Q: The target is a Type VI secretion protein: MLRATAPLVAISAMLSLACAPANARDCGTWNASMQELEEGRAMVASVCSDDDGGLSYLEARCFPPGLNIRFVPRDDGDYNNFKGDLIFETEQYHRLVFVTYEGLDGAFAAYLPFGHPAIEMMKGGKSIIVSAEGGTVPARSFKLGGTRQALEKLEKSCQR

The starting minibinder is: SIEDALEEIEEAMEEFQEEYFEAIEKEDKLYKSKSMNKEERKEYKKEHSELSEIYHDLMQEYKELQMELKKAEKKERRRRRRRR

Predicted starting complex, target first:
Amino acid sequence: MLRATAPLVAISAMLSLACAPANARDCGTWNASMQELEEGRAMVASVCSDDDGGLSYLEARCFPPGLNIRFVPRDDGDYNNFKGDLIFETEQYHRLVFVTYEGLDGAFAAYLPFGHPAIEMMKGGKSIIVSAEGGTVPARSFKLGGTRQALEKLEKSCQR
Amino acid sequence: SIEDALEEIEEAMEEFQEEYFEAIEKEDKLYKSKSMNKEERKEYKKEHSELSEIYHDLMQEYKELQMELKKAEKKERRRRRRRR
């Protein structure tokens, strides 16, 4: 086959393949995997939300002596210097979680010690809703399938 | 030293963690019982937010000192190599 047989259409197909979500998230279950972060390779546990077609997500990263829990609602809001509580709610629990907004990632970040009740509540149940009082931050629902396995795998990777 | 400062923050976080987790457990109990009036709920949310923000700041300071320690250790290794 000739090298010159790669027309503009083939280039477009290659771009489409390059745009394929190699790291596409499964909104049905949590996944923990090694990812390339700015600080280097690290384990990340995460899940996307079906509320917006999988664009928003909830994730956990190592931040010894705890976890960095990140809520990314993928909305158009301007949250400059936001700090305050988000509501983490399941069928059994309603908990306030203090966050600060990190604008580069569009993330509401919490830094929670290992064993924090908000981390532990995610290891059981069917789904969790993350929201803000008064609707100041869009609410998103996340399934909790596989969370215990994913978060405990992550926690073990943090505790050397 | 940086190592002493890290140890102090670790101890503070452990001590503060018990108070922090107790506040969270109290919130669960009160929401389930619906015994808290509006004034009590407002005071509780304020206390929870203050405790949560303190812990958040301790975690960030801990990270910053760990990074400083890492830089200091790298500088010390370079200084020892040059003295040979």

Every structure and binding outcome discussed here is computed rather than measured.

Is the S52F variant predicted to improve on the starting design, our first baseline?

A: No, it's a predicted step backward. Serine and phenylalanine both rest against the target's Phe98, but after the swap, His48 on the same binder helix loses its packing and backbone hydrogen bond with target Leu96. The bulky ring may hold this second helix away from the target's strand.

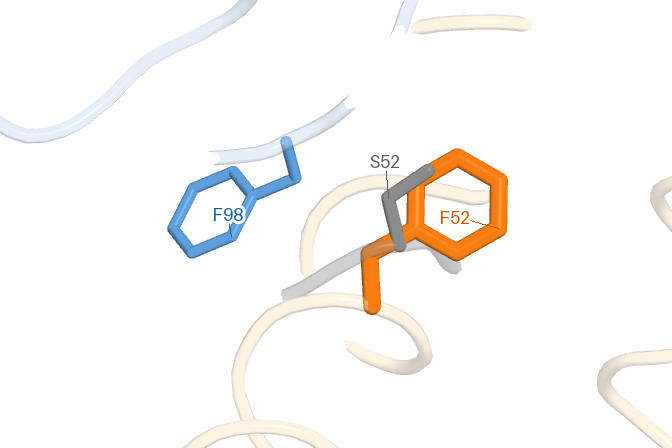
S52F beside target Phe98, with the old side chain gray, the new one orange and target residues blue. The close-ups each come from a single predicted structure, whose polar contacts are dashed; some don't hold up in repeat predictions, and the text doesn't count them.

Q: Is E53K expected to increase affinity?

A: No, a decrease is expected. Lysine still touches target Phe98 but cannot keep the glutamate's salt bridge to target Lys83. Binder Ser52 gains a hydrogen bond, while binder Glu27 and His48 lose interactions with target Leu96, and binder Lys45 loses its bridge to target Glu133. A positive charge near Lys83 may unsettle the wider fit.

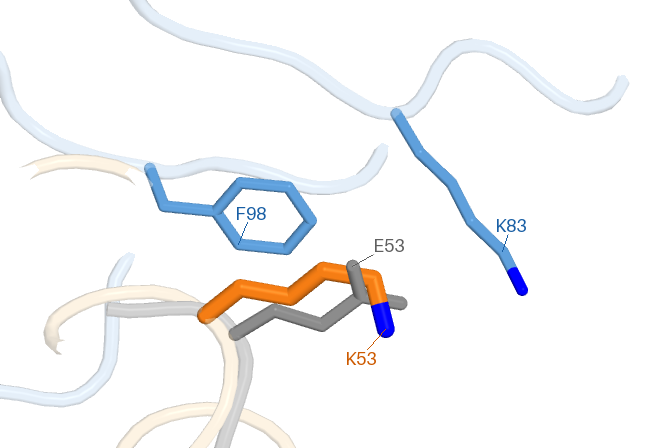
E53K with target Lys83 and Phe98.

Q: Is predicted binding better after I24V+D28K, or not?

A: It's worse, and the binder has no reliable modelled placement. In the baseline's first helix, Ile24 lies against target Arg95, His116 and Pro117, and Asp28 pairs with that arginine. Lysine could repel it, but this step doesn't separate the swaps.

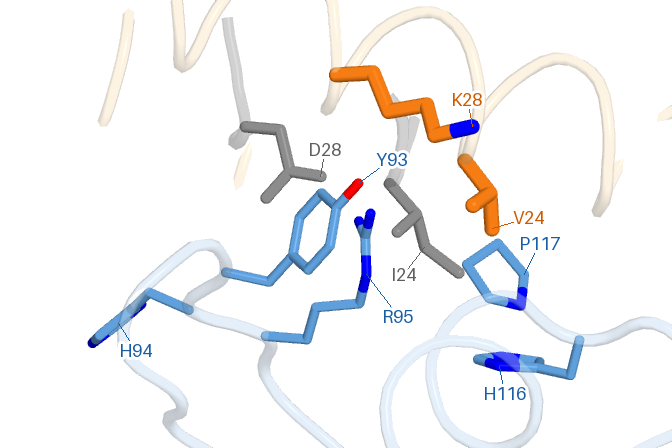
I24V+D28K with target Tyr93, His94, Arg95, His116 and Pro117.

Q: Quick check on K32T: gain, loss, or wash?

A: A predicted wash, so the baseline stays. Binder Lys32 only grazes target Gln92 and Tyr93, and threonine makes no consistent contact. In this pose there seems little to lose.

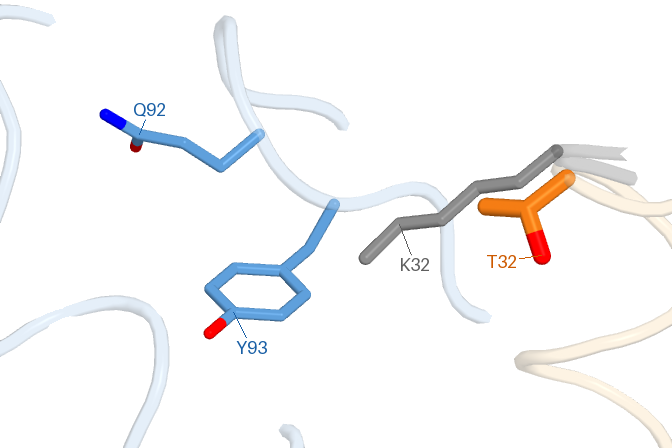
K32T with target Gln92 and Tyr93.

Q: Does F21Y+H56G improve on the baseline?

A: No, it's a predicted setback, with no dependable pose. Binder Phe21 normally sits against target Pro113, Gly115, His116 and Pro117. On the other helix, binder His56 meets target Phe98, Thr100 and Tyr111, hydrogen bonding to the threonine. Glycine removes that side chain and tends to loosen helices, while tyrosine adds a hydroxyl to accommodate. Either could be responsible.

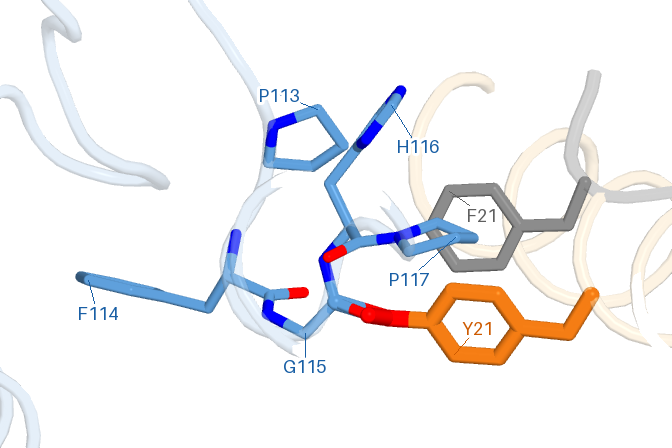
F21Y with the target stretch from Pro113 to Pro117.

Q: Should we expect higher affinity from E27K?

A: No, lower affinity is expected. Binder Glu27 leans on target Leu96, whereas lysine finds no lasting partner. The second helix also resettles: its Met59 and Tyr62 leave target Pro65, and its Lys63 approaches the like-charged target Arg70. New contacts with target Tyr111 and Phe63 apparently don't compensate.

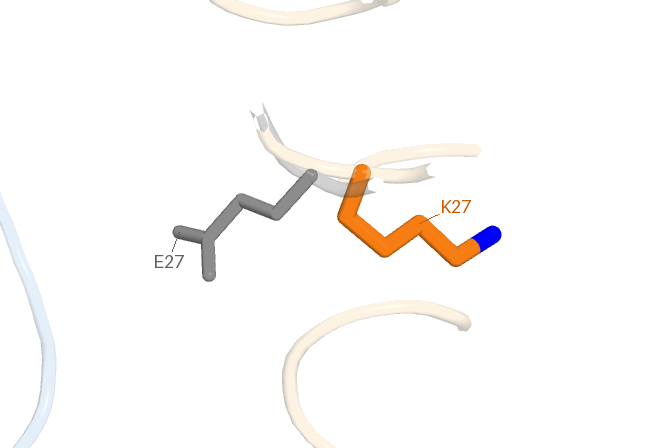
E27K, with the old binder laid onto the new pose and no target residue near enough to draw.

Q: Is binding better after Y31S+Q60M?

A: Not better; it's predicted to be about the same, and neither swap is kept. Shrinking binder Tyr31 to serine leaves only a faint touch on target His94, while methionine lies against target Tyr111 as binder Gln60 does. Both may be tolerated, or their effects may cancel.

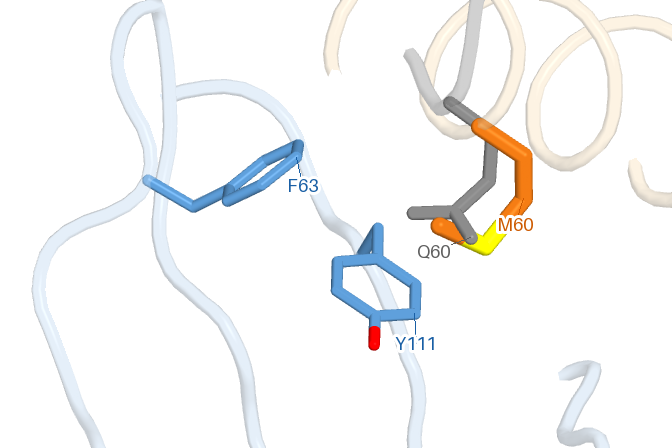
Q60M with target Phe63 and Tyr111.

Q: And Y62Q: gain, loss, or wash?

A: A wash in the predictions, so tyrosine stays. Binder Tyr62 rests on Pro65 in a target loop, and glutamine merely brushes that residue and neighbouring Pro64. The ring's contact seems to contribute little.

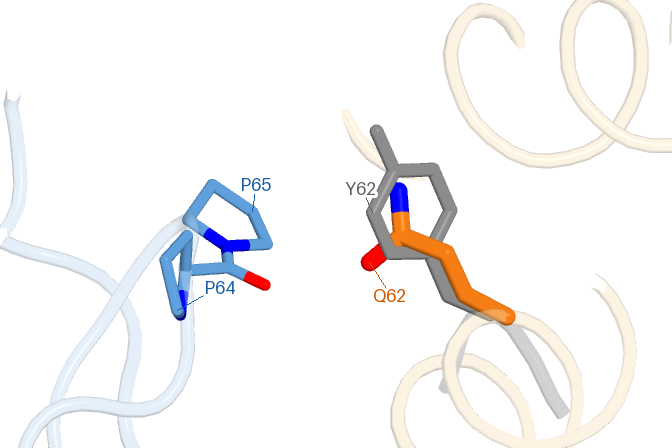
Y62Q with target Pro64 and Pro65.

Q: Is the S52E variant an improvement over the baseline?

A: No, it's predicted to fall behind. Glutamate keeps the serine's contact with target Phe98 but brings a negative charge close to target Asp85, and binder Glu27 comes off target Leu96. Repulsion is plausible, though with phenylalanine also faring worse here, size may be the shared problem.

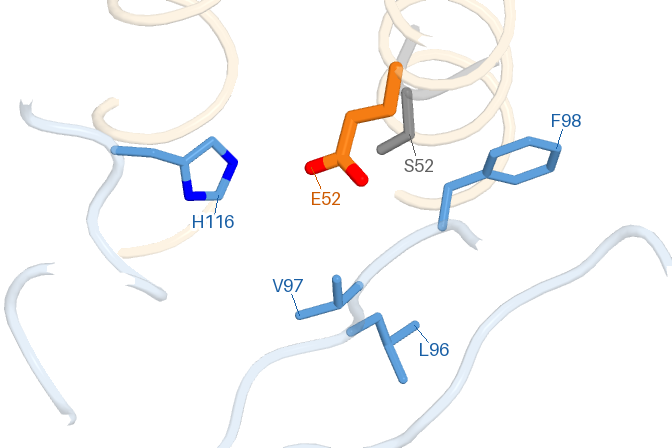
S52E with target Leu96, Val97, Phe98 and His116.

Q: Is K45A expected to raise affinity?

A: No, a drop is expected. Binder Lys45, in the second helix, forms a salt bridge with target Glu133. Alanine has neither the reach nor the charge, and binder His48 also loses its hydrogen bond to the backbone of target Leu96. The bridge probably helps hold this end of the helix down.

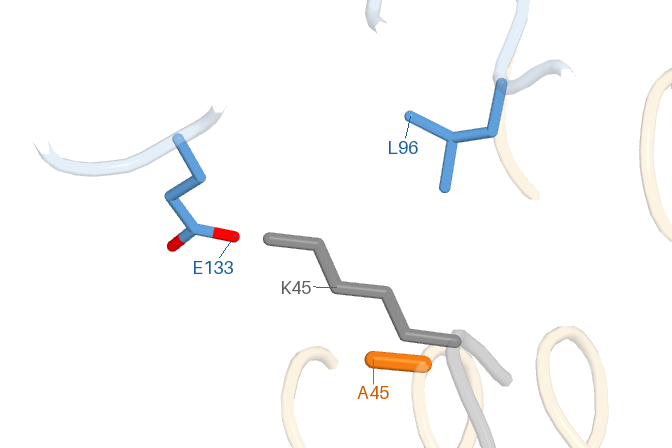
K45A with target Leu96 and Glu133.

Q: Is binding better after M59K+Q66K, or not?

A: It's predicted to be far worse, with no trustworthy placement. Binder Met59 nestles among target Phe63, Pro65 and Tyr111, while binder Gln66 hardly reaches target Pro64. Putting a charge into the methionine's hydrophobic patch is the likelier cause, although neither swap is tested alone.

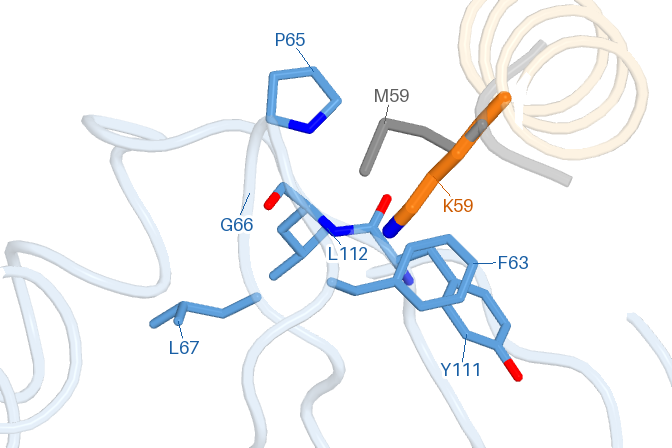
M59K laid onto the earlier design's pose, with target residues including Phe63, Pro65 and Tyr111.

Q: Quick check on Y55K: gain, loss, or wash?

A: A predicted loss. Binder Tyr55, in the second helix, lies against target Pro113, and with lysine the complex can't be modelled with confidence. Aromatic rings stack well on proline, and a flexible, charged chain is probably a poor substitute.

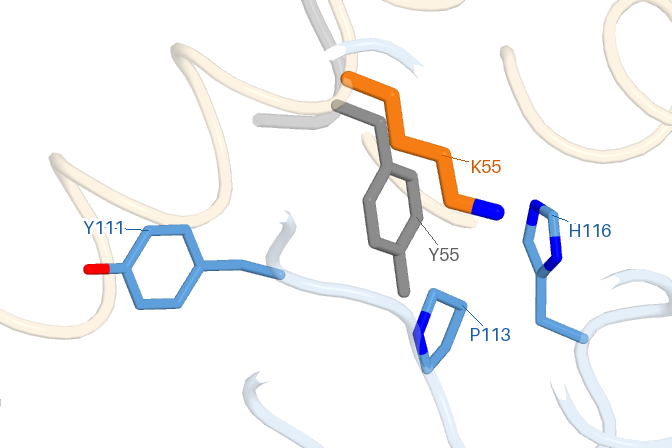
Y55K with target Tyr111, Pro113 and His116.

Q: Is Y55F an improvement over the baseline?

A: Yes, a predicted improvement, and it becomes the new baseline. Phenylalanine keeps the contact with target Pro113. Binder Met59 now also reaches target Leu112 and Pro113, and binder Asp28 settles against target Arg95. Taken with Y55K, this suggests the site suits a nonpolar ring, and that dropping the hydroxyl allows a closer fit.

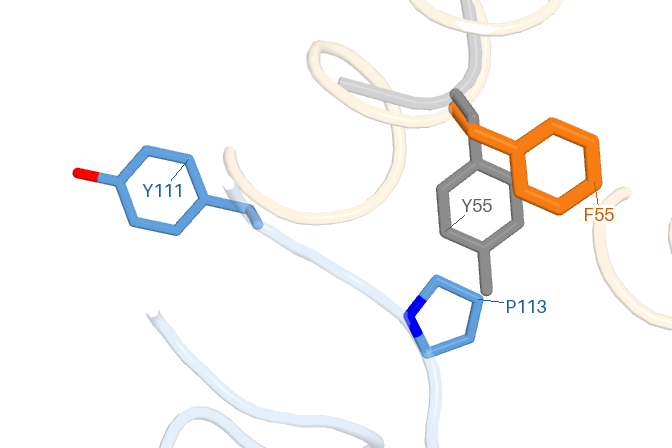
Y55F with target Tyr111 and Pro113.

Q: Is D28S+S52M expected to increase affinity over that baseline?

A: No, a large decrease is expected. Binder Asp28 here touches target Tyr93, hydrogen bonds to the backbone of target His94 and forms a salt bridge with target Arg95. Serine keeps only glancing contact. Methionine at binder position 52 just skims target Leu96 and Phe98, though binder Tyr20 gains contact with target Pro113. The result fits the earlier trouble with enlarging Ser52, but either swap could contribute.

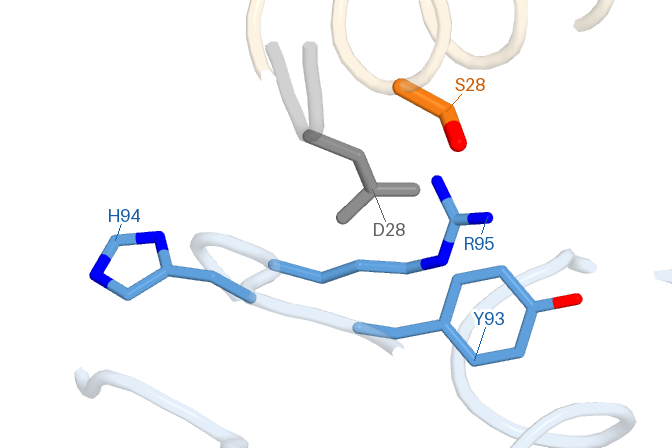
D28S with target Tyr93, His94 and Arg95.

Q: Is binding better after D28G, or not?

A: Better, yes, by prediction, so it joins Y55F in the baseline. Glycine gives up the aspartate's interactions and scarcely meets target His94, but its neighbours engage. Binder Glu27 hydrogen bonds to that histidine, and binder Lys32 gains a salt bridge to target Glu89 and a hydrogen bond to the backbone of target Thr90. Removing the side chain may let the first helix settle toward this loop, outweighing the lost bridge.

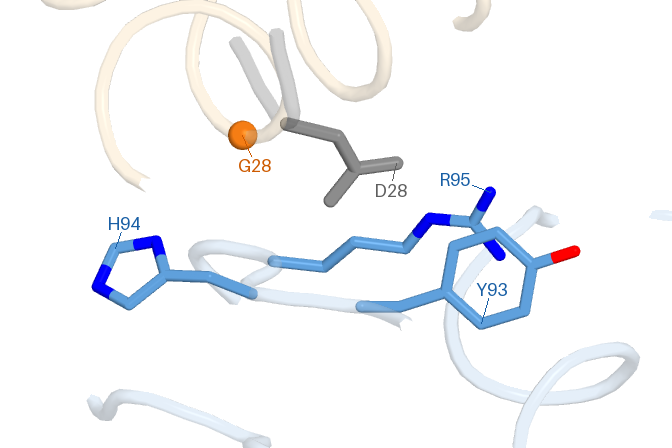
D28G with target Tyr93, His94 and Arg95.

Q: What about I24V+E53P: gain, loss, or wash?

A: A predicted gain, and both swaps are kept. Valine preserves the isoleucine's contacts with target Arg95, His116 and Pro117. Proline stays against target Phe98 but forfeits the bridge to target Lys83. Binder His56 gains contact with target Val99 and regains its hydrogen bond to target Thr100, while binder Glu27 loses its bond to target His94.

Proline usually strains a helix, but here it might adjust the path toward His56. Neither swap can be credited alone. Still, the result suggests that the missing bridge doesn't fully explain E53K, and that valine need not be the problem in I24V+D28K.

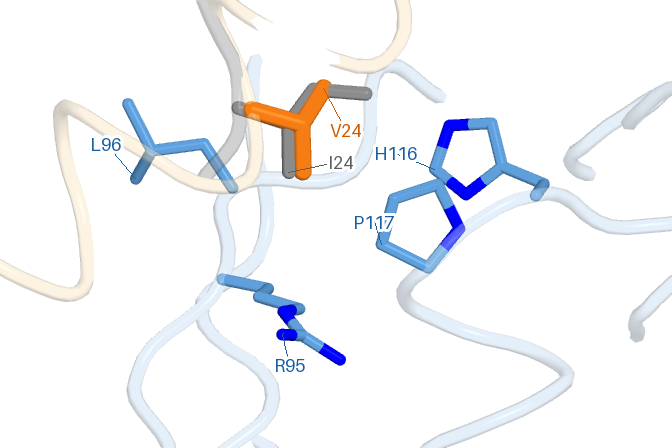
I24V with target Arg95, Leu96, His116 and Pro117.

Q: Which design comes out best overall?

A: The one carrying I24V+D28G+E53P+Y55F, which has a confidently modelled interface and is predicted to bind far better than the start: SIEDALEEIEEAMEEFQEEYFEAVEKEGKLYKSKSMNKEERKEYKKEHSELSPIFHDLMQEYKELQMELKKAEKKERRRRRRRR

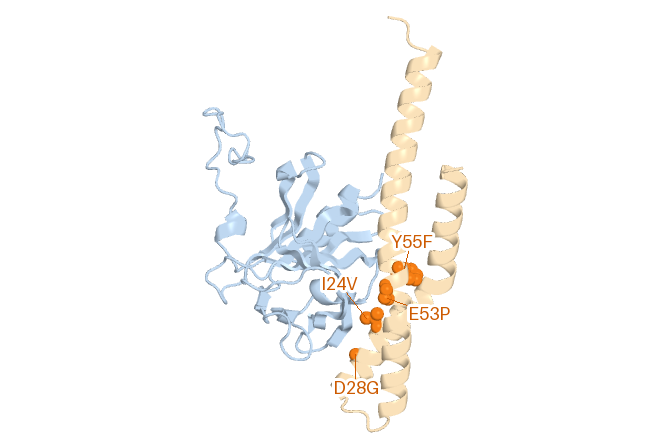
The final complex, with the target pale blue, the binder pale orange and side chains that differ from the start as orange spheres.

Q: What does this target want from a binder?

A: The predictions favor a nonpolar centre, with binder Met59 among target Phe63, Pro65 and Tyr111, and binder Phe55 on target Pro113. Binder Phe21 and Val24 cover the target loop around His116 and Pro117, while binder His56 lies on the target strand at Phe98 and Thr100, though these positions are only changed in paired swaps.

Around that centre, they favor a small residue such as serine at binder position 52 and a lysine at 45 to meet target Glu133. Glycine is preferred at 28, apparently letting binder Lys32 reach target Glu89, and proline suits 53, at least alongside Val24. The binder's rings at 31 and 62 appear more negotiable.

They disfavor lysine at binder positions 27, 53 and 55, and probably at 28 and 59, along with bulk or negative charge at 52. Salt bridges need judging individually: the predictions favor keeping the one to target Glu133, while those to target Arg95 and Lys83 can be traded for a better fit nearby.